The starting design was a 119-residue nanobody (VHH) modelled against 4a-hydroxytetrahydrobiopterin dehydratase from Bacteroidota.

Target sequence: MERILQKQWEEKDKKLYKAVIFKDFQEAFLFMIRVAFLAEKNNHHPKWTNEWNKVEIWLYTHDAGDVVTEKDRNLAKEIDKLLEVEIR

Starting design: QLQLVESGGGLVQAGGSLRLSCTASGRSANMGWFRQGPGKEREFVALIVVDNDRAYYADSVKGRFTISRDNAKNTLYLQMNSLKSEDTAVYYCAASRSYAVMGDNFKYWGKGTRVTVSS

Structure prediction before any mutation:
Amino acid sequence: MERILQKQWEEKDKKLYKAVIFKDFQEAFLFMIRVAFLAEKNNHHPKWTNEWNKVEIWLYTHDAGDVVTEKDRNLAKEIDKLLEVEIR
Amino acid sequence: QLQLVESGGGLVQAGGSLRLSCTASGRSANMGWFRQGPGKEREFVALIVVDNDRAYYADSVKGRFTISRDNAKNTLYLQMNSLKSEDTAVYYCAASRSYAVMGDNFKYWGKGTRVTVSS
């Protein structure tokens, strides 16, 4: 079953999780580049995977004992803003 | 602003077929169908990626429903076959202008068209 209906970041295993699907690899990779800039700006980086048009993201704070902190929630909010950018 | 207008709802007997249409007033990245049955929350039915026609379905409708588009008419269709009483619902056309293909990223909604499946 595709999890394309997931609206919110899912908190599981003490991590924030989201899977995002794009129309193709190019859009998925561009999204990852944009997230990379956000991660560097916030000095807080995700664990993530990409497979073709799918990107999976896990957010947690290693220094806090591998749990969710405000850093994770802030990065998640900024990622959500990227996902809301509309086509031209 | 993007406007969506559904049509094609009605009363049909179980086992029957019905085709819903939705005309869009502008460009979108994803289009889909959602439904809300009596006393239930709105649920995902199907979506299609506009640029490549890749389609995704809820498990409850796989094999019975087909989503499609006429790109020239900017019109979305839902062909519903082998209808069951549990398919009774108001069906909503929805669209997303976001590049992400996510069911909860649909911000543009039609007013809905009612489908009633009688036993």
């Amino acid at each position: 079953m595709e999890r394309i209906l997931q609206k919110q970041w899912e908190e599981k295993d003490k991590k924030l999780y989201k899977a995002v699907i794009f129309k193709d690899f190019q859009e998925a990779f561009l999204f990852m580049i944009r997230v990379a800039f956000l991660a560097e700006k916030n000095n807080h980086h995700p664990k993530w995977t990409n497979e073709w048009n799918k990107v999976e993201i896990w957010l947690y704070t290693h220094d806090a004992g591998d749990v969710v902190t405000e850093k994770d929630r802030n990065l998640a909010k900024e990622i959500d803003k990227l996902l809301e950018v509309e086509i031209r | 602003q993007l406007q969506l207008v559904e049509s094609g709802g009605g009363l049909v007997q179980a086992g029957g077929s019905l085709r819903l249409s939705c005309t869009a007033s502008g460009r979108s990245a994803n289009m889909g169908w959602f439904r809300q049955g009596p006393g239930k929350e709105r649920e995902f039915v199907a979506l299609i990626v506009v640029d490549n026609d890749r389609a995704y379905y809820a498990d409850s409708v796989k094999g019975r429903f087909t989503i499609s588009r006429d790109n020239a008419k900017n019109t979305l269709y839902l062909q519903m076959n082998s209808l069951k009483s549990e398919d009774t619902a108001v069906y909503y056309c929805a669209a997303s202008r976001s590049y992400a293909v996510m069911g909860d990223n649909f911000k543009y909604w039609g007013k809905g068209t009612r489908v009633t499946v009688s036993s």

Every structure and binding outcome here came from prediction, not measurement. Residues are numbered sequentially along each chain, not by an antibody scheme.

The binder's CDR3 loop lay along a target strand, with binder V101 hydrogen-bonded backbone to backbone with target I21. At the target's C-terminal tail, binder R97 and Y108 engaged E86, while binder R27 and Y99 rested against I87. From CDR2, binder D51 formed a salt bridge with target K23. Each design was made from, and compared with, the best so far, called the incumbent.

## Design 1: Y99L

Y99L lowered the binder's predicted affinity. The tyrosine had touched target E27 and I87. Leucine kept I87 and gained packing and a backbone hydrogen bond with target V85, but lost E27, and binder S98 lost its hydrogen bond to target L83. The shorter side chain apparently seated the loop less well.

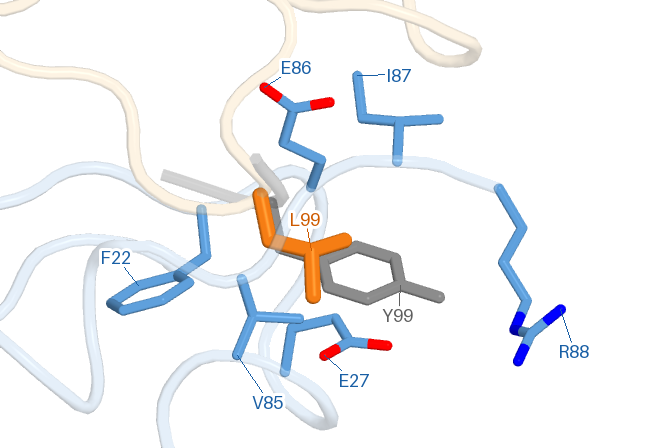
Y99L beside target E27, V85 and I87, with the old side chain gray, the new one orange and target residues blue. The close-ups each come from a single predicted structure, whose polar contacts are dashed; the text counts only contacts that most of the models share.

## Design 2: R97Y

Benchmarked against the incumbent, the R97Y variant ranked lower for predicted binding. Arginine had formed a salt bridge with target E86 and hydrogen bonds with the backbone of target I87. The tyrosine could not be placed reliably, so losing the charge pair was a plausible but unconfirmed cause.

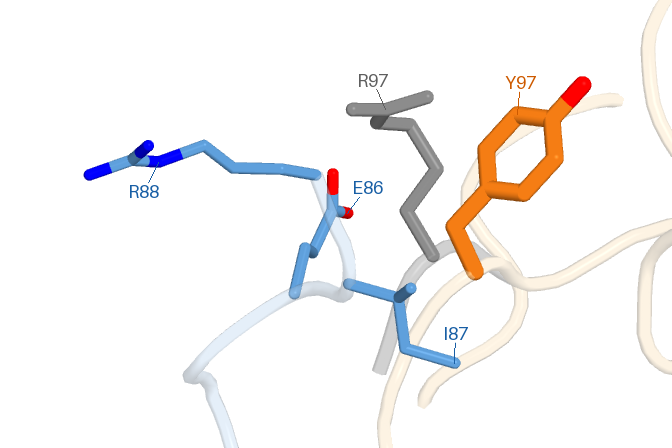
R97Y with target E86, I87 and R88.

## Design 3: Y108R

Y108R in the binder weakened modelled binding. Tyrosine had hydrogen-bonded to target E86, whereas arginine made no lasting contact despite its complementary charge. Side-chain placement seemed to matter more than charge here.

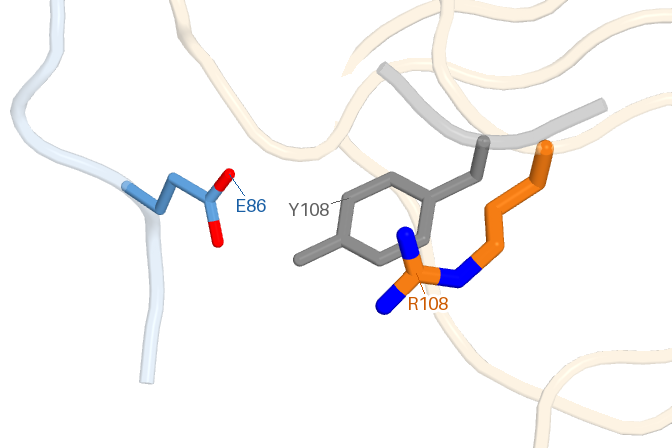
Y108R near target E86.

## Design 4: Y56R

Relative to the incumbent, Y56R was predicted to bind far worse. Tyrosine had only grazed target I21 and N53, and the arginine's position was uncertain. Such light contacts did not explain so large a drop.

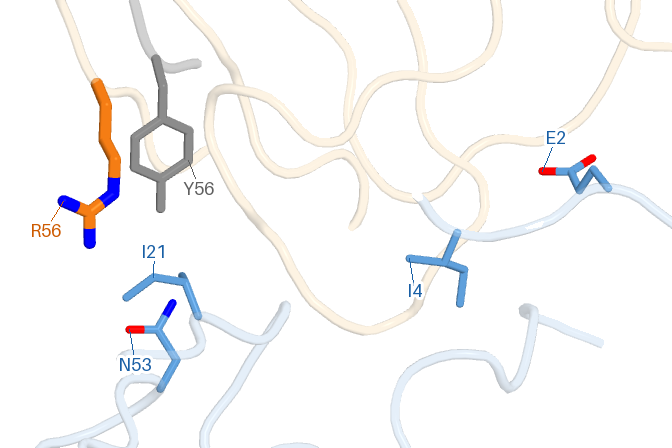
Y56R among target I4, I21 and N53.

## Design 5: S98T

S98T raised predicted affinity and became the incumbent. Serine had hydrogen-bonded to the backbone of target L83; threonine instead leaned against target E84, and binder Y99 gained contact with target F22 and V85. The extra methyl group may have fitted the loop more closely against the end of the target's helix.

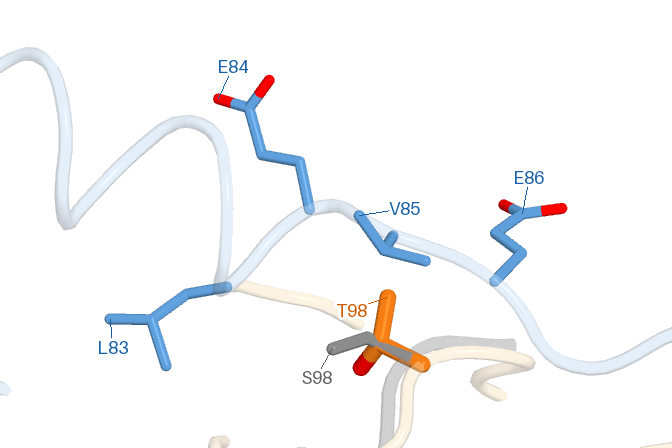
S98T alongside target L83 through E86.

## Design 6: A100V and G103I

The variant with A100V and G103I ranked above the incumbent for predicted binding, and both mutations were carried forward. Alanine had only brushed the target, whereas valine settled against its hydrophobic V20, F22 and L83. At binder position 103, the backbone hydrogen bond moved from target L5 to I4, and isoleucine contacted both.

Binder Y56 also reached target I4, and binder Y99 gained a backbone hydrogen bond with target K23. Burying more nonpolar surface probably helped, but neither mutation was tested alone.

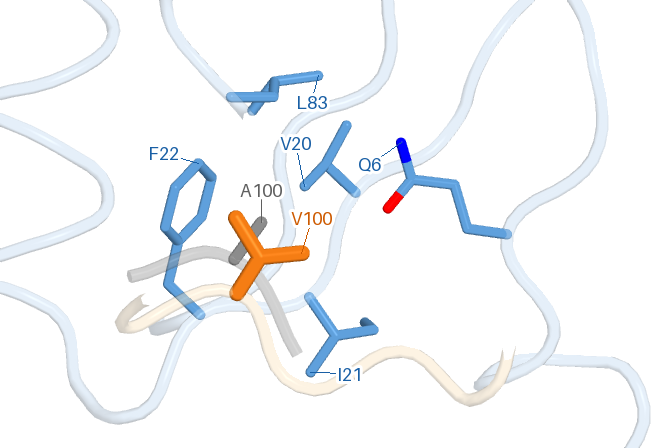
A100V with target V20, F22 and L83.

## Design 7: V101I

V101I left computed binding about the same and was not kept. Like valine, isoleucine paired its backbone with target I21 and lay against target I21, F22 and K23. The binder lost some packing at target I4 and gained some at L5 and K7. Either β-branched residue seemed to suit this strand pairing.

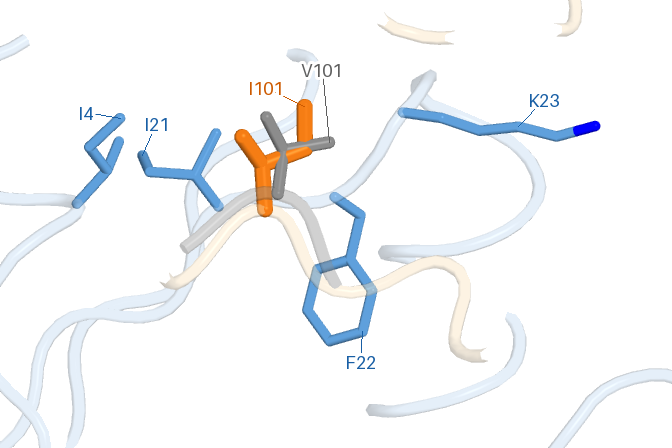
V101I along target I21, F22 and K23.

## Design 8: D104T

Compared with the incumbent, D104T was expected to bind better, and it was carried forward. Aspartate had touched target Q6, while threonine met target K7. Binder F44 gained target L5, binder M102 reached target R3, and binder N105 recovered a hydrogen bond to the target L83 backbone, although binder V100 lost target V20. A small neutral residue may have been easier to bury than a carboxylate.

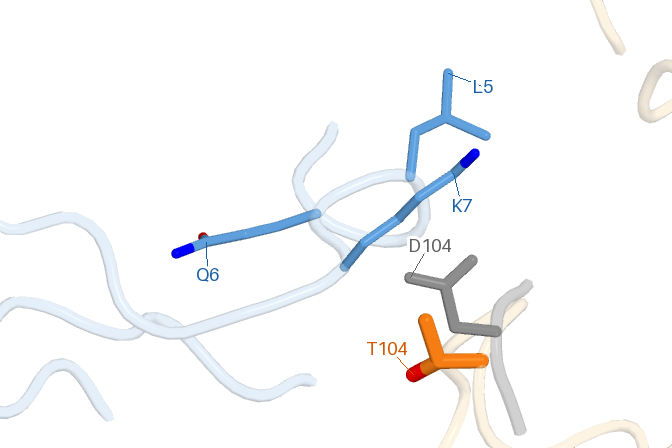
D104T beside target L5, Q6 and K7.

## Design 9: M102Y

M102Y sharply lowered predicted affinity. Methionine had nestled among target R3, I4, Q6, V20 and I21. Tyrosine added target L5 and a hydrogen bond to the target A19 backbone, but gave up R3, I4 and I21. A flexible chain probably fitted between the target's N-terminal loop and strand better than a rigid ring.

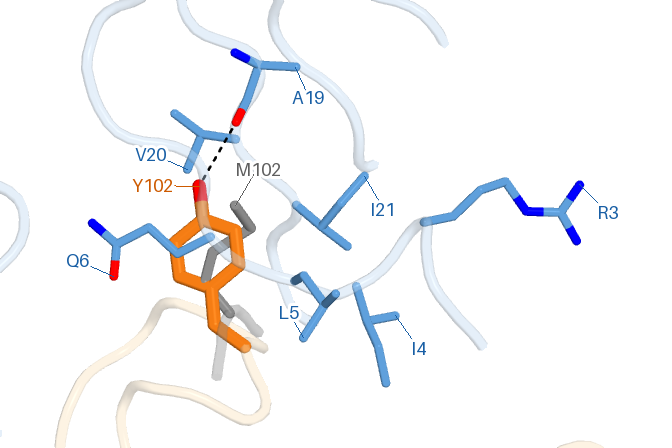
M102Y with target R3 through Q6 and A19 through I21.

## Design 10: Y99D and N105Y

Set against the incumbent, the variant with Y99D and N105Y ranked far lower for predicted binding. Aspartate lost the tyrosine's contacts with target K23 and I87 and put a negative charge next to target E27. Binder Y105 traded the asparagine's hydrogen bond for packing against target L83 and E84. Charge repulsion was a likely contributor, though the mutations' effects could not be separated.

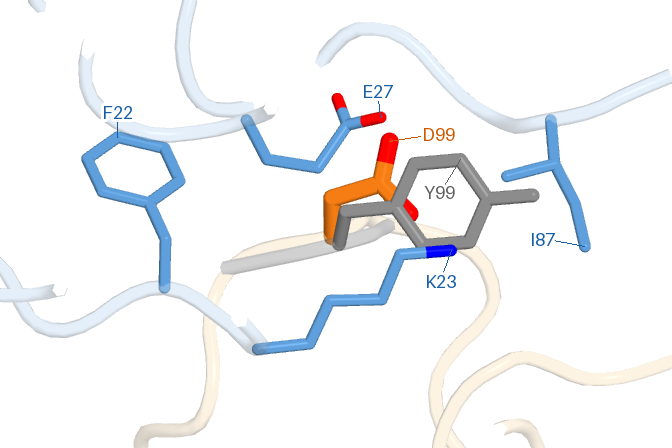
Y99D near target K23, E27 and I87.

## Design 11: T104Y and N105R

Together, T104Y and N105R weakened modelled binding. Tyrosine kept target K7 and added Q6. Arginine lost the hydrogen bond to target L83 and touched target E84 without forming a salt bridge, while binder T98 lost its contact there. Either larger side chain could have crowded the loop.

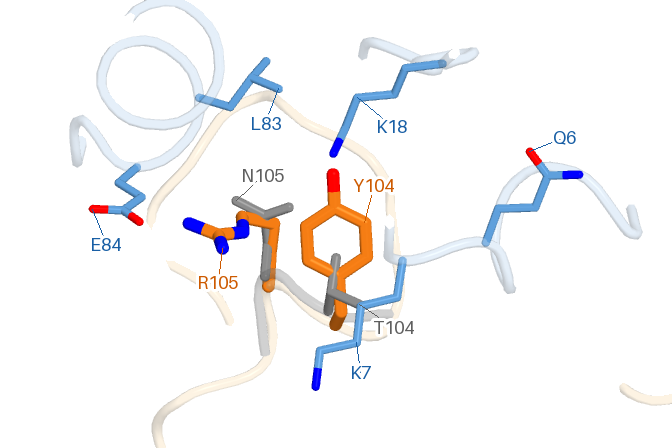
T104Y and N105R with target Q6, K7, L83 and E84.

## Design 12: K107N

Relative to the incumbent, K107N was predicted to bind worse. Lysine had formed a salt bridge with target E84, and the shorter, neutral asparagine held no stable contact. Losing that pair was the simplest explanation, though binder M102 also slipped from target R3 and I4.

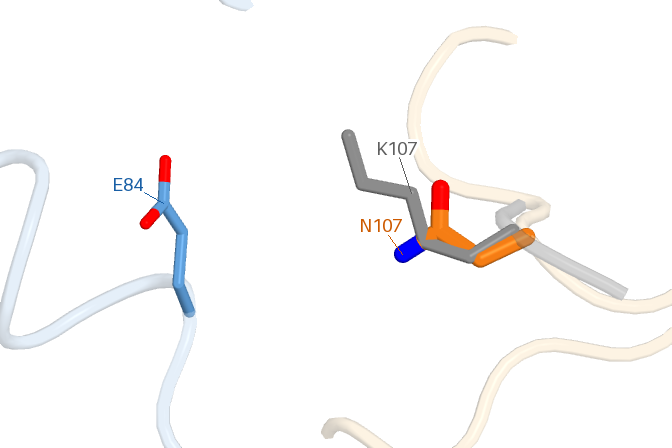
K107N near target E84.

## Design 13: Y108F

Y108F reduced the binder's computed affinity. Without the hydroxyl, the ring could not hydrogen-bond to target E86 and scarcely reached it. Binder R97 also lost a hydrogen bond to the target I87 backbone. Together with Y108R, this suggested that the site favored a precisely placed hydroxyl.

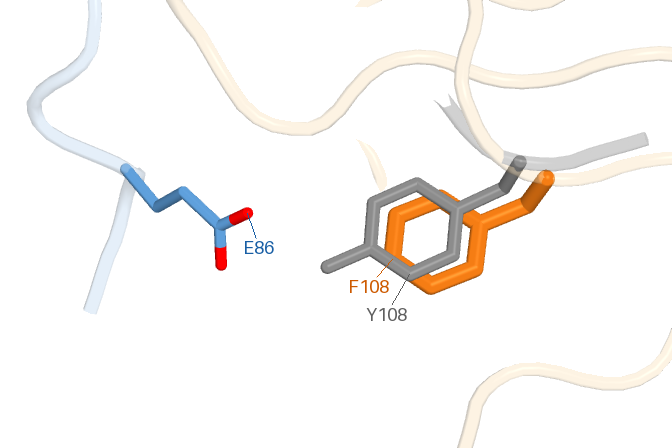
Y108F beside target E86.

## Design 14: Y99L

Benchmarked against an incumbent now carrying four mutations, Y99L ranked far lower for predicted binding. Leucine kept only target I87, losing E27 and both the packing and backbone hydrogen bond at target K23. The penalty exceeded that in design 1, perhaps because tyrosine now did more and leucine gained nothing at target V85.

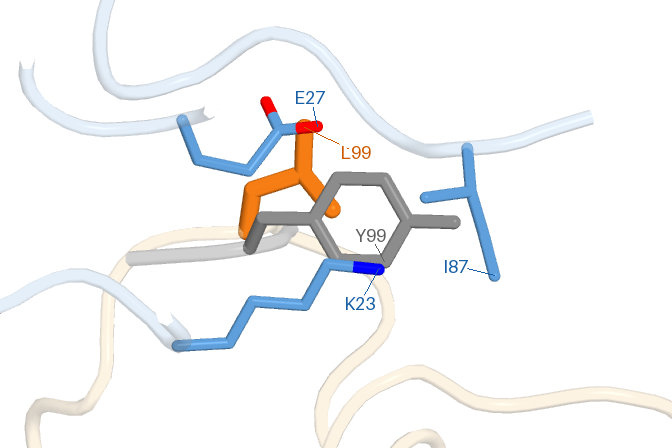
Y99L with target K23, E27 and I87.

## Design 15: L47M

L47M in the binder weakened predicted binding. Both side chains touched target I4, so the local contact did not explain the result. The cost may have been indirect, as binder F44, M102 and N105 lost contact with target L5, R3 and L83, respectively.

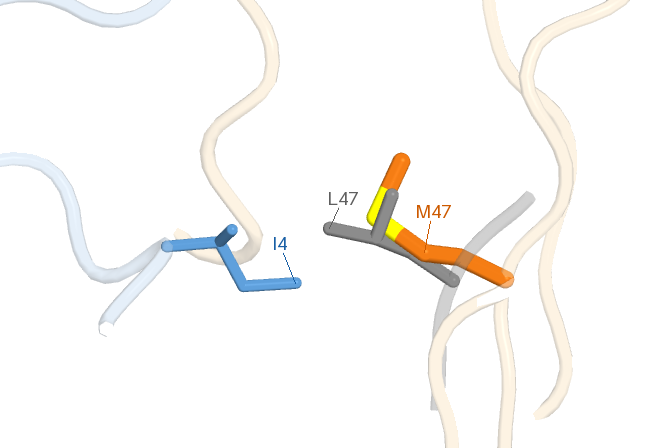
L47M next to target I4.

## Design 16: V100I

Compared with the incumbent, V100I was expected to bind far worse. Isoleucine kept target F22 and L83 and added V20, but binder F44, T98 and M102 lost target L5, E84 and R3, respectively. The extra carbon may have overfilled the site, though the contacts hardly accounted for the size of the drop.

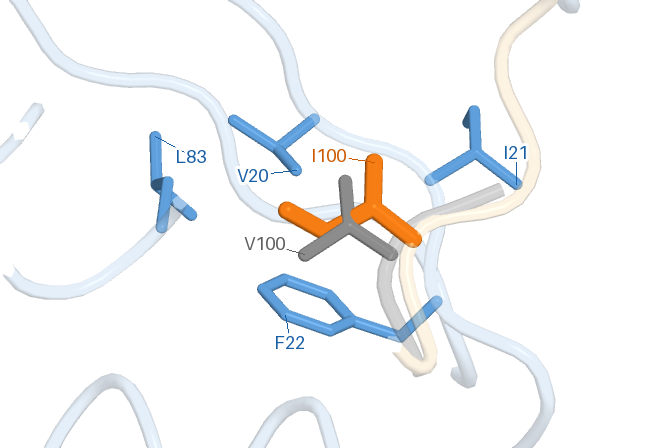
V100I among target V20, F22 and L83.

## The overall best

Design 8, carrying S98T, A100V, G103I and D104T, ranked best. Its predicted binding was far better than the start's, and its interface was modelled with confidence.

Final design: QLQLVESGGGLVQAGGSLRLSCTASGRSANMGWFRQGPGKEREFVALIVVDNDRAYYADSVKGRFTISRDNAKNTLYLQMNSLKSEDTAVYYCAASRTYVVMITNFKYWGKGTRVTVSS

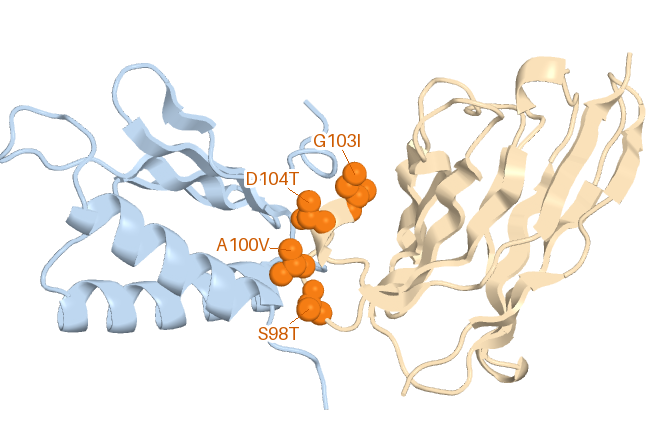
The whole final complex, with the target pale blue, the binder pale orange and side chains that differ from the start as orange spheres.

## What the predictions favored

The predictions favored a CDR3 whose backbone paired with target I4, I21, K23 and I87 around a closely fitted hydrophobic centre. In the binder, that meant tyrosine at 99, valine or isoleucine at 101, flexible methionine at 102, and valine at 100 together with isoleucine at 103. Threonine suited the flanking positions 98 and 104. The target's acidic E84 and E86 were best met by binder K107, R97 and the Y108 hydroxyl.

They disfavored extra bulk at binder positions 100 and 102, leucine at 99, and removing the partners of those glutamates. An acid beside target E27 and large residues at binder 104 and 105 also looked unfavorable, though only paired mutations tested them. Binder L47 and Y56, both against target I4, fared better than the replacements tried.